Reshaping a Helical Minibinder Against a Carbohydrate-Binding Module Domain

The target is a putative carbohydrate-binding module domain of a glycosyl hydrolase family 98 protein from Streptomyces. Its sequence is: MLVEAGLERVSDGLHTEPELTRGRSYKLAVACAGKGKITLSIALKDPIRRTMECDGVPLRQRLTASAAKVRIDTEGMPGSTGMVAWRLDKADK

The binder is a 67-residue helical minibinder, which began as: NIEFFAGFSGYNEMPEDIKKKLEESVNFLKELMEENKGDKEAQEKISELAELIKKNIKKKYEKRLKQ

This is the structural model for those sequences.
């Protein structure tokens, strides 16, 4: 079940703070297409930080909300260009 | 699916791992398009994303052919 989705330029980045249910699991899919790399940050109690190439292939990350609001951000590394897109869904378990 | 990327030279001969990555990207694009039905501005952005993805996957295939 969809919680949130969007598209941004790599240079602007993904910057969102969805309202989640504490203790529930979610699935995040992020894709970057173009040139370069981005860093993905998820501000959980145990933070998740991933580097991914802008190669058009989605990264799928499961997360459990540690709070009612969770920051999700991407930042393009120097010289990176293109688009970043994401989809956040409830995980039924 | 296949028709969406029918313009790829050598699609049917792509290595299985590259075909799998392409399928993952196509499925992601379909999910985005479905959620944005009736939103022309969003659909245009998704089309731009799709073109970038095509270029990315084509480059992976061309790199594989180098060796």
């Amino acid at each position: 079940m969809l919680v949130e989705a969007g598209l941004e330029r790599v240079s602007d980045g993904l910057h969102t703070e969805p309202e989640l249910t504490r203790g529930r699991s979610y699935k995040l899919a992020v894709a970057c297409a173009g040139k370069g790399k981005i860093t993905l940050s998820i501000a959980l109690k145990d933070p998740i930080r991933r580097t991914m190439e802008c190669d058009g292939v989605p990264l799928r990350q499961r997360l459990t909300a540690s709070a009612a609001k969770v920051r999700i951000d991407t930042e393009g590394m120097p010289g990176s260009t293109g688009m970043v897109a994401w989809r956040l869904d409830k995980a039924d378990k | 699916n296949i028709e969406f990327f029918a313009g790829f030279s050598g699609y049917n001969e792509m290595p299985e791992d590259i075909k799998k990555k392409l399928e993952e990207s196509v499925n992601f694009l379909k999910e985005l398009m479905e959620e944005n039905k009736g939103d022309k501005e969003a659909q245009e952005k998704i089309s731009e994303l799709a073109e970038l993805i095509k270029k990315n996957i084509k480059k992976k295939y061309e790199k594989r052919l180098k060796q």

The starting design laid its second and third helices across strands and loops of the target. On helix 2, Phe28 sat against target Ala29, Ala31, Pro58, Ala85 and Trp86, while Glu31 and Glu35 paired with the positive charge of target Arg87. On helix 3, Ile46, Leu49 and Leu52 covered a nonpolar stretch that included target Leu7, Ala33 and Met83. Around them, Glu48 formed a salt bridge with target Arg9, Lys60 formed one with target Asp55, and Asn56 hydrogen-bonded to the backbone of target Gly34 and Gly56. Both the structures and the changes in binding described here were computed by a structure prediction model; nothing was measured. Each variant was compared with the incumbent, the best design so far.

The first variant carried E24D on helix 2 and I57M on helix 3. Predicted affinity increased, and the pair became the incumbent. Glu24 had rested on target Pro58; Asp24 kept that contact and added a salt bridge with target Arg60. Met57, like Ile57 before it, only grazed the target's loop near Asp55 and Val57. The new pairing of opposite charges may have helped, but the two substitutions were not separated.

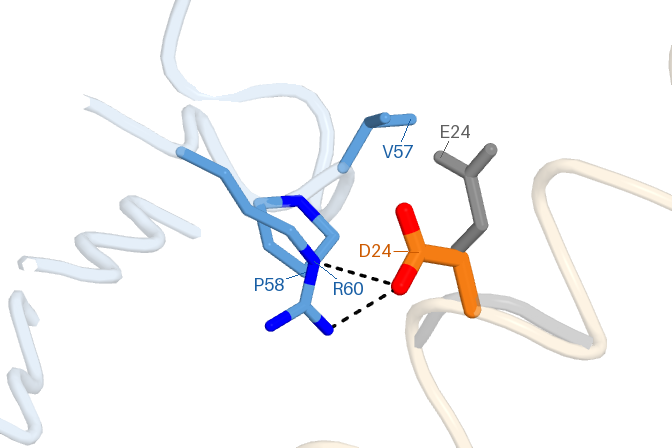
E24D, with the old side chain in gray, the new one in orange, and target Val57, Pro58 and Arg60 in blue. These views use one predicted model apiece and draw its polar contacts as dashes; only those that persist from model to model count as bonds in the text.

F28V then replaced the large aromatic side chain in the middle of helix 2 with a small branched one. It was strongly disfavored by the calculation, and the incumbent stayed. Phe28 had covered target Ala29, Ala31, Pro58, Ala85 and Trp86. The model could not place the valine variant reliably, so its contacts cannot be read. Valine probably offers too little nonpolar surface to cover the same patch.

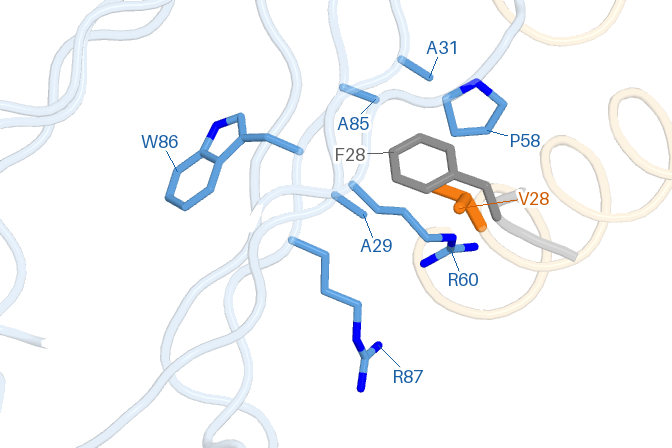
F28V beside target Ala29, Ala31, Pro58, Arg60, Ala85, Trp86 and Arg87.

Another variant joined F28L to L32M, one helical turn further along. By the model, it was far less likely to bind than the incumbent, which was kept. Leu32 had made only light contact with target Ala5, Ala85 and Trp86, whereas Phe28 had been a broad contact. Again no reliable placement emerged. The loss of the aromatic ring is a plausible cause, though L32M may have contributed.

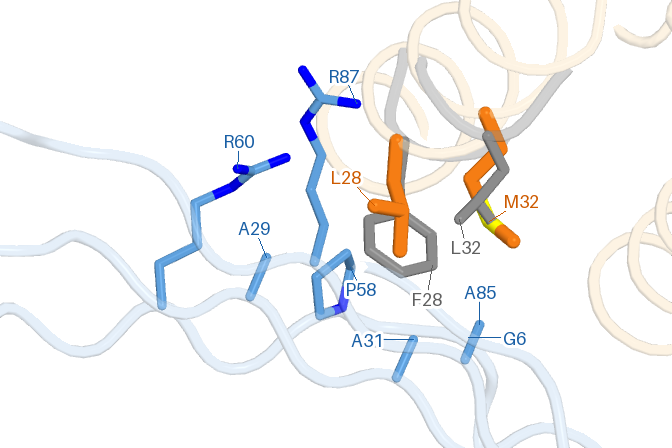
F28L and L32M near target Gly6, Ala29, Ala31, Pro58, Arg60, Ala85 and Arg87.

On helix 3, I53L exchanged one nonpolar side chain for another of the same size but different shape. Predicted affinity decreased, and the substitution was not kept. Ile53 had lightly touched target Ala33 and Gly56, and Leu53 pressed more fully against both. The contacts alone therefore do not explain the loss.

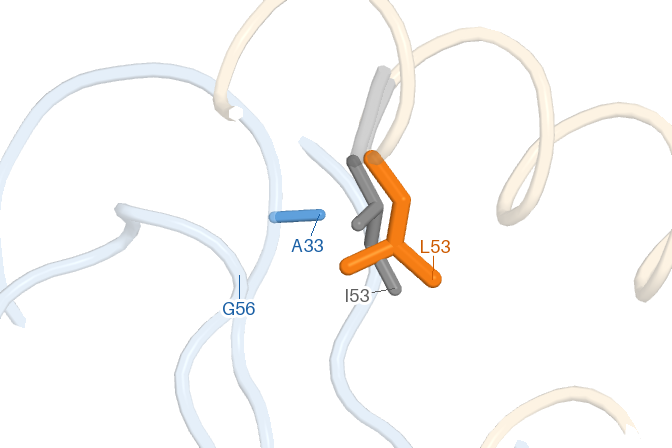
I53L alongside target Ala33 and Gly56.

F28M and E48Y were tried together, one on each of the two contacting helices. The calculation disfavored the pair by a wide margin, leaving the incumbent in place. Met28 still reached all of Phe28's former partners and added target Val30. Tyr48 stayed against target Met83 but gave up the salt bridge that Glu48 had made with target Arg9. Losing that charge pair may have hurt, yet the variant cannot say how much of the drop belongs to either substitution.

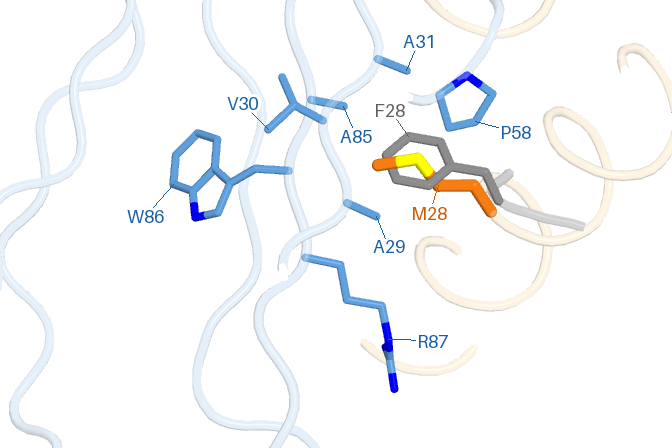
F28M against target Ala29, Val30, Ala31, Pro58, Ala85, Trp86 and Arg87.

N36F placed an aromatic side chain at a helix 2 position where asparagine had made no steady contact with the target. The variant was more likely to bind, by the model, and became the incumbent. Phe36 settled against target Ala5, Gly6 and Leu7, while neighboring Glu35 lost its contact and salt bridge with target Arg87. New nonpolar cover probably outweighed that loss.

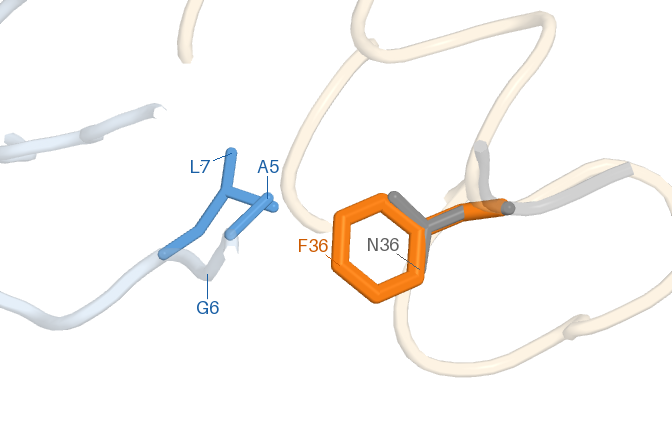
N36F facing target Ala5, Gly6 and Leu7.

E48F and L52K, both on helix 3, came next. Predicted affinity fell, and neither was carried forward. Phe48 still touched target Met83 but lost Glu48's salt bridge with target Arg9. Lys52 kept its contact with target Ala33 but no longer covered target Gly82 and Met83, as Leu52 had. A charged side chain is a poor match for this nonpolar spot, which may account for part of the decline; the share of each substitution is unknown.

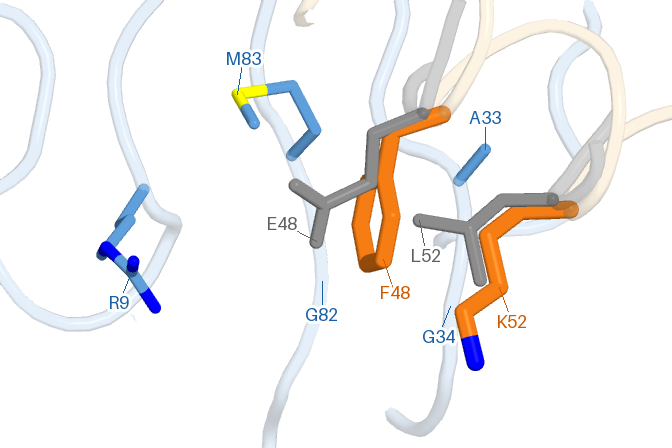
E48F and L52K near target Arg9, Ala33, Gly34, Gly82 and Met83.

In the variant with E31I and E48D, one acid was replaced by a nonpolar side chain and another was shortened. The calculation disfavored it, so the incumbent held. Ile31 remained against target Arg87 without Glu31's salt bridge, while Asp48 preserved both the salt bridge with target Arg9 and the contact with target Met83. The missing charge at position 31 is a likely contributor, but the pairing leaves this unproven.

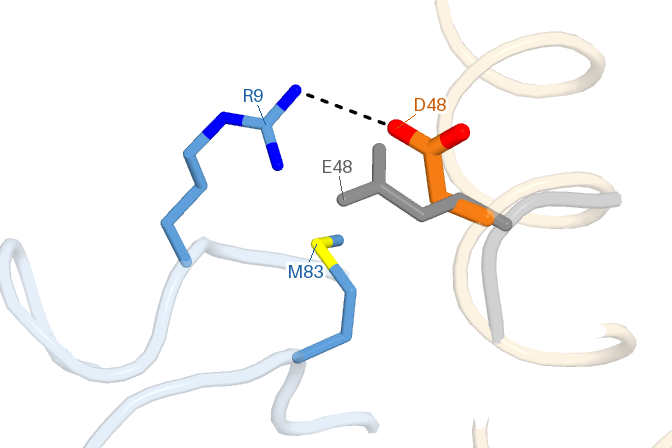
E48D beside target Arg9 and Met83.

E31D kept the negative charge at position 31 on a side chain one carbon shorter. Predicted affinity was essentially unchanged, and the incumbent was retained. Asp31 still lay against target Arg87, though the salt bridge Glu31 had made was no longer seen. Retaining an acid near the arginine may have been enough to hold the prediction level.

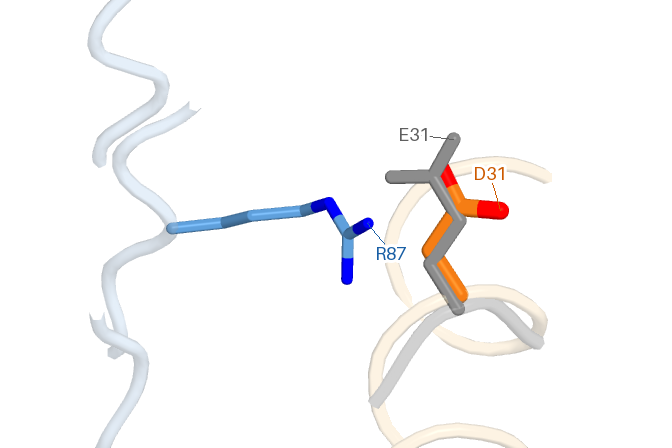
E31D next to target Arg87.

E35Y on helix 2 was combined with I53L on helix 3. This variant was less likely to bind, by the model, and was set aside. Tyr35 kept Glu35's contact with target Leu2 and gained one with target Ala5; Leu53 leaned on target Ala33 and Gly56. Because I53L had also lowered the prediction when tried alone, the decline cannot be charged to the tyrosine.

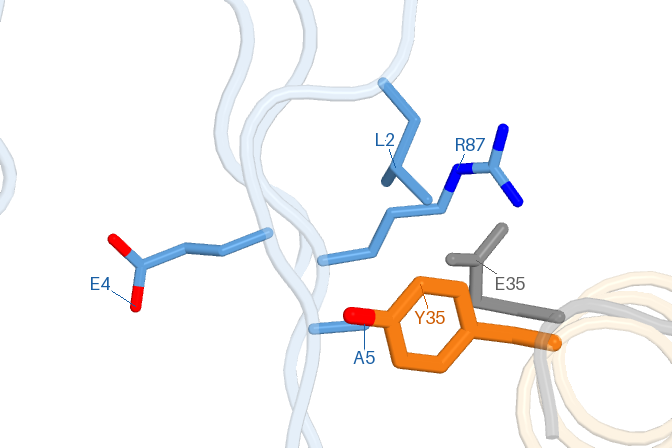
E35Y with target Leu2, Glu4, Ala5 and Arg87.

K45F and E48W put two large aromatic side chains on helix 3. Predicted affinity dropped sharply, and the incumbent was unchanged. Lys45 had rested on target Leu7 and Met83, and Glu48 had touched target Met83 while pairing with target Arg9. Neither new side chain could be placed dependably. Removing Glu48's charge opposite Arg9 may be part of the reason, but the two effects cannot be divided.

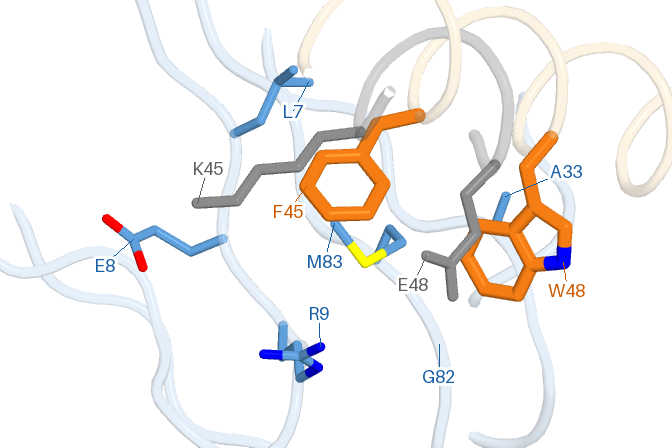
K45F and E48W around target Leu7, Glu8, Arg9, Ala33, Gly82 and Met83.

K21Q and E35I both fell on helix 2. The calculation favored them, and together they entered the incumbent. Gln21 kept Lys21's contact with target Val57. Ile35 held on to target Leu2, as Glu35 had, and added target Ala5. A nonpolar side chain suits these two nonpolar neighbors better than an acid that no longer paired with Arg87, although K21Q may have shared in the gain.

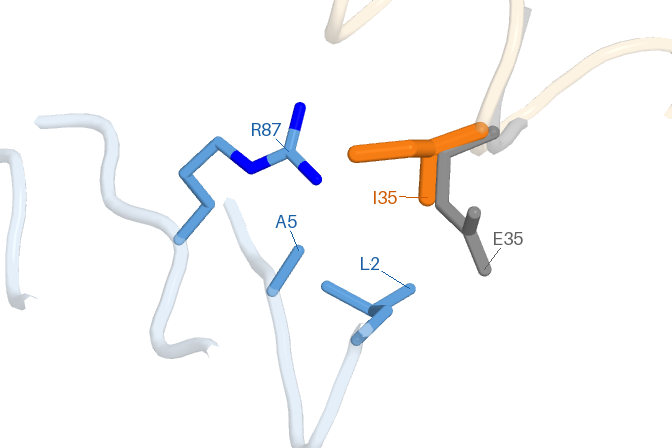
E35I against target Leu2, Ala5 and Arg87.

F8M, in a loop away from the target, was paired with I53V on helix 3. The model saw practically no difference, and the incumbent remained. Neither Phe8 nor Met8 made steady contact with the target, and Val53 grazed target Ala33 and Gly56 just as Ile53 had. With so little altered at the interface, a flat result is unsurprising.

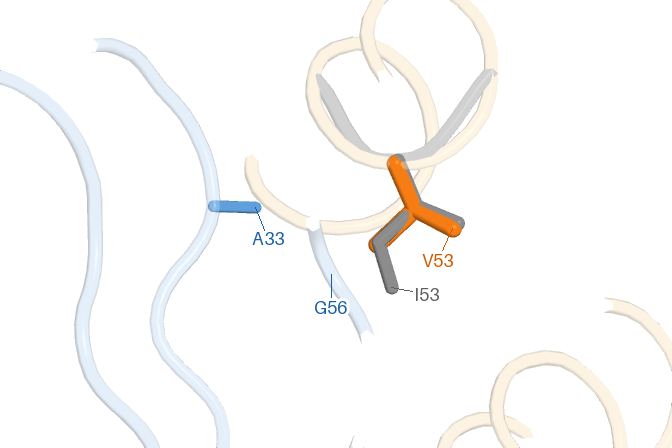
I53V near target Ala33 and Gly56.

E3D shortened an acidic side chain on helix 1. Predicted affinity held steady, with no reason to replace the incumbent. Neither Glu3 nor Asp3 steadily touched the target, which fits the lack of effect.

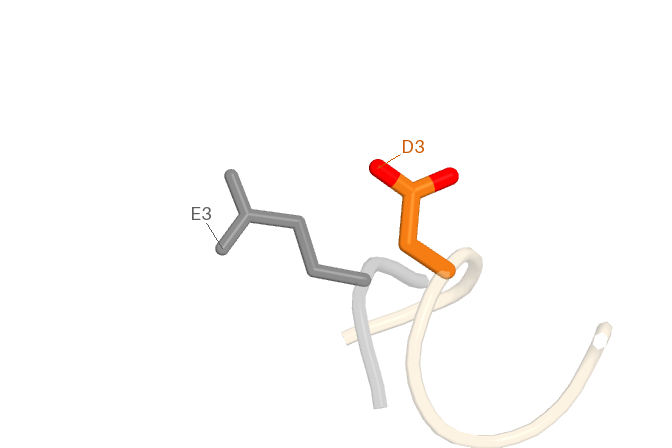
E3D on helix 1, with no target residue close enough to be drawn.

S25A and Q43M changed one residue at the interface and one outside it. The variant came out about level with the incumbent, which stayed. Ser25 had hydrogen-bonded to the backbone of target Gly56; Ala25 could not, and only brushed target Gly56 and Pro58. Position 43 had no steady target contact before or after. That hydrogen bond may count for little in the prediction, unless Q43M masked a small loss.

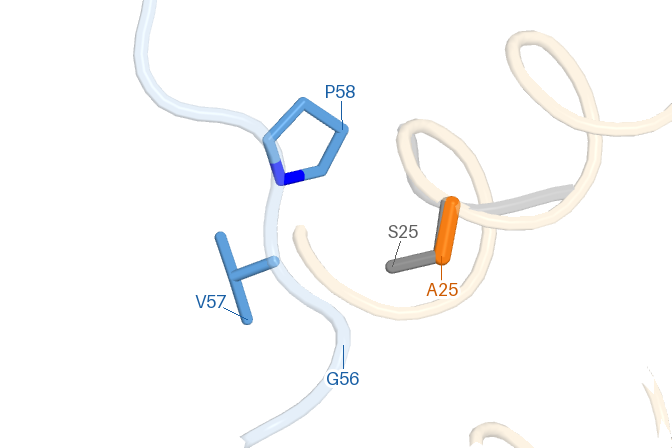
S25A close to target Gly56, Val57 and Pro58.

L32Y brought a larger, polar aromatic side chain to helix 2. It was heavily disfavored by the calculation, and the incumbent stood. Leu32 had lightly touched target Leu7, Ala85 and Trp86. Tyr32 contacted these and Gly6 more fully, and hydrogen-bonded to the backbone of target Gly6, Leu7 and Trp86. Yet Phe28 lost target Trp86, and Phe36 lost target Gly6 and Leu7. The added bulk may have disturbed these neighbors, a cost the new contacts did not repay.

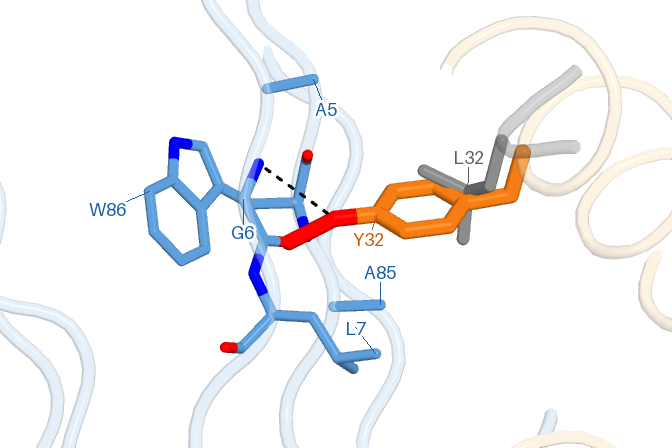
L32Y among target Ala5, Gly6, Leu7, Ala85 and Trp86.

The best design overall carries K21Q, E24D, E35I, N36F and I57M, and its predicted affinity is far above that of the starting design: NIEFFAGFSGYNEMPEDIKKQLEDSVNFLKELMEIFKGDKEAQEKISELAELIKKNMKKKYEKRLKQ

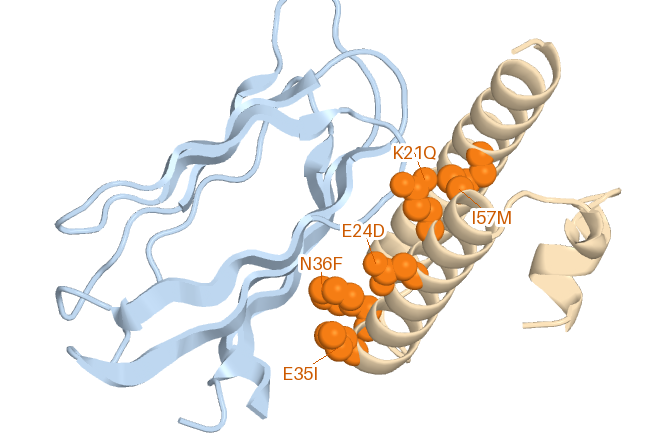
The whole complex, with the target in pale blue, the binder in pale orange, and the side chains that differ from the start shown as orange spheres.

For this target, the predictions favor a nonpolar core edged with matched charges. Position 28 should stay phenylalanine, set against target Ala29, Ala31, Pro58, Ala85 and Trp86: valine alone failed badly, and leucine and methionine did so in company. Position 36 wants a large aromatic side chain over target Ala5, Gly6 and Leu7. Isoleucine at 35 appears to suit target Leu2 and Ala5, though it arrived with K21Q. Position 32 is better left as leucine than filled with tyrosine. At position 53, isoleucine or valine looks acceptable and leucine does not. Leucine at 52 seems preferable to lysine, on paired evidence only.

Around that core, acids belong opposite the target's arginines: aspartate at 24 near Arg60, glutamate or aspartate at 31 near Arg87, and glutamate at 48 near Arg9. Every variant that replaced Glu48 was predicted to be worse, but always alongside another substitution, so that lesson is tentative. Asn56 and Lys60, which meet the loop around target Asp55, were never varied; keeping them is prudent rather than proven. The main things to avoid are shrinking Phe28, crowding position 32, and giving up acids that face arginines without gaining good nonpolar contact in return.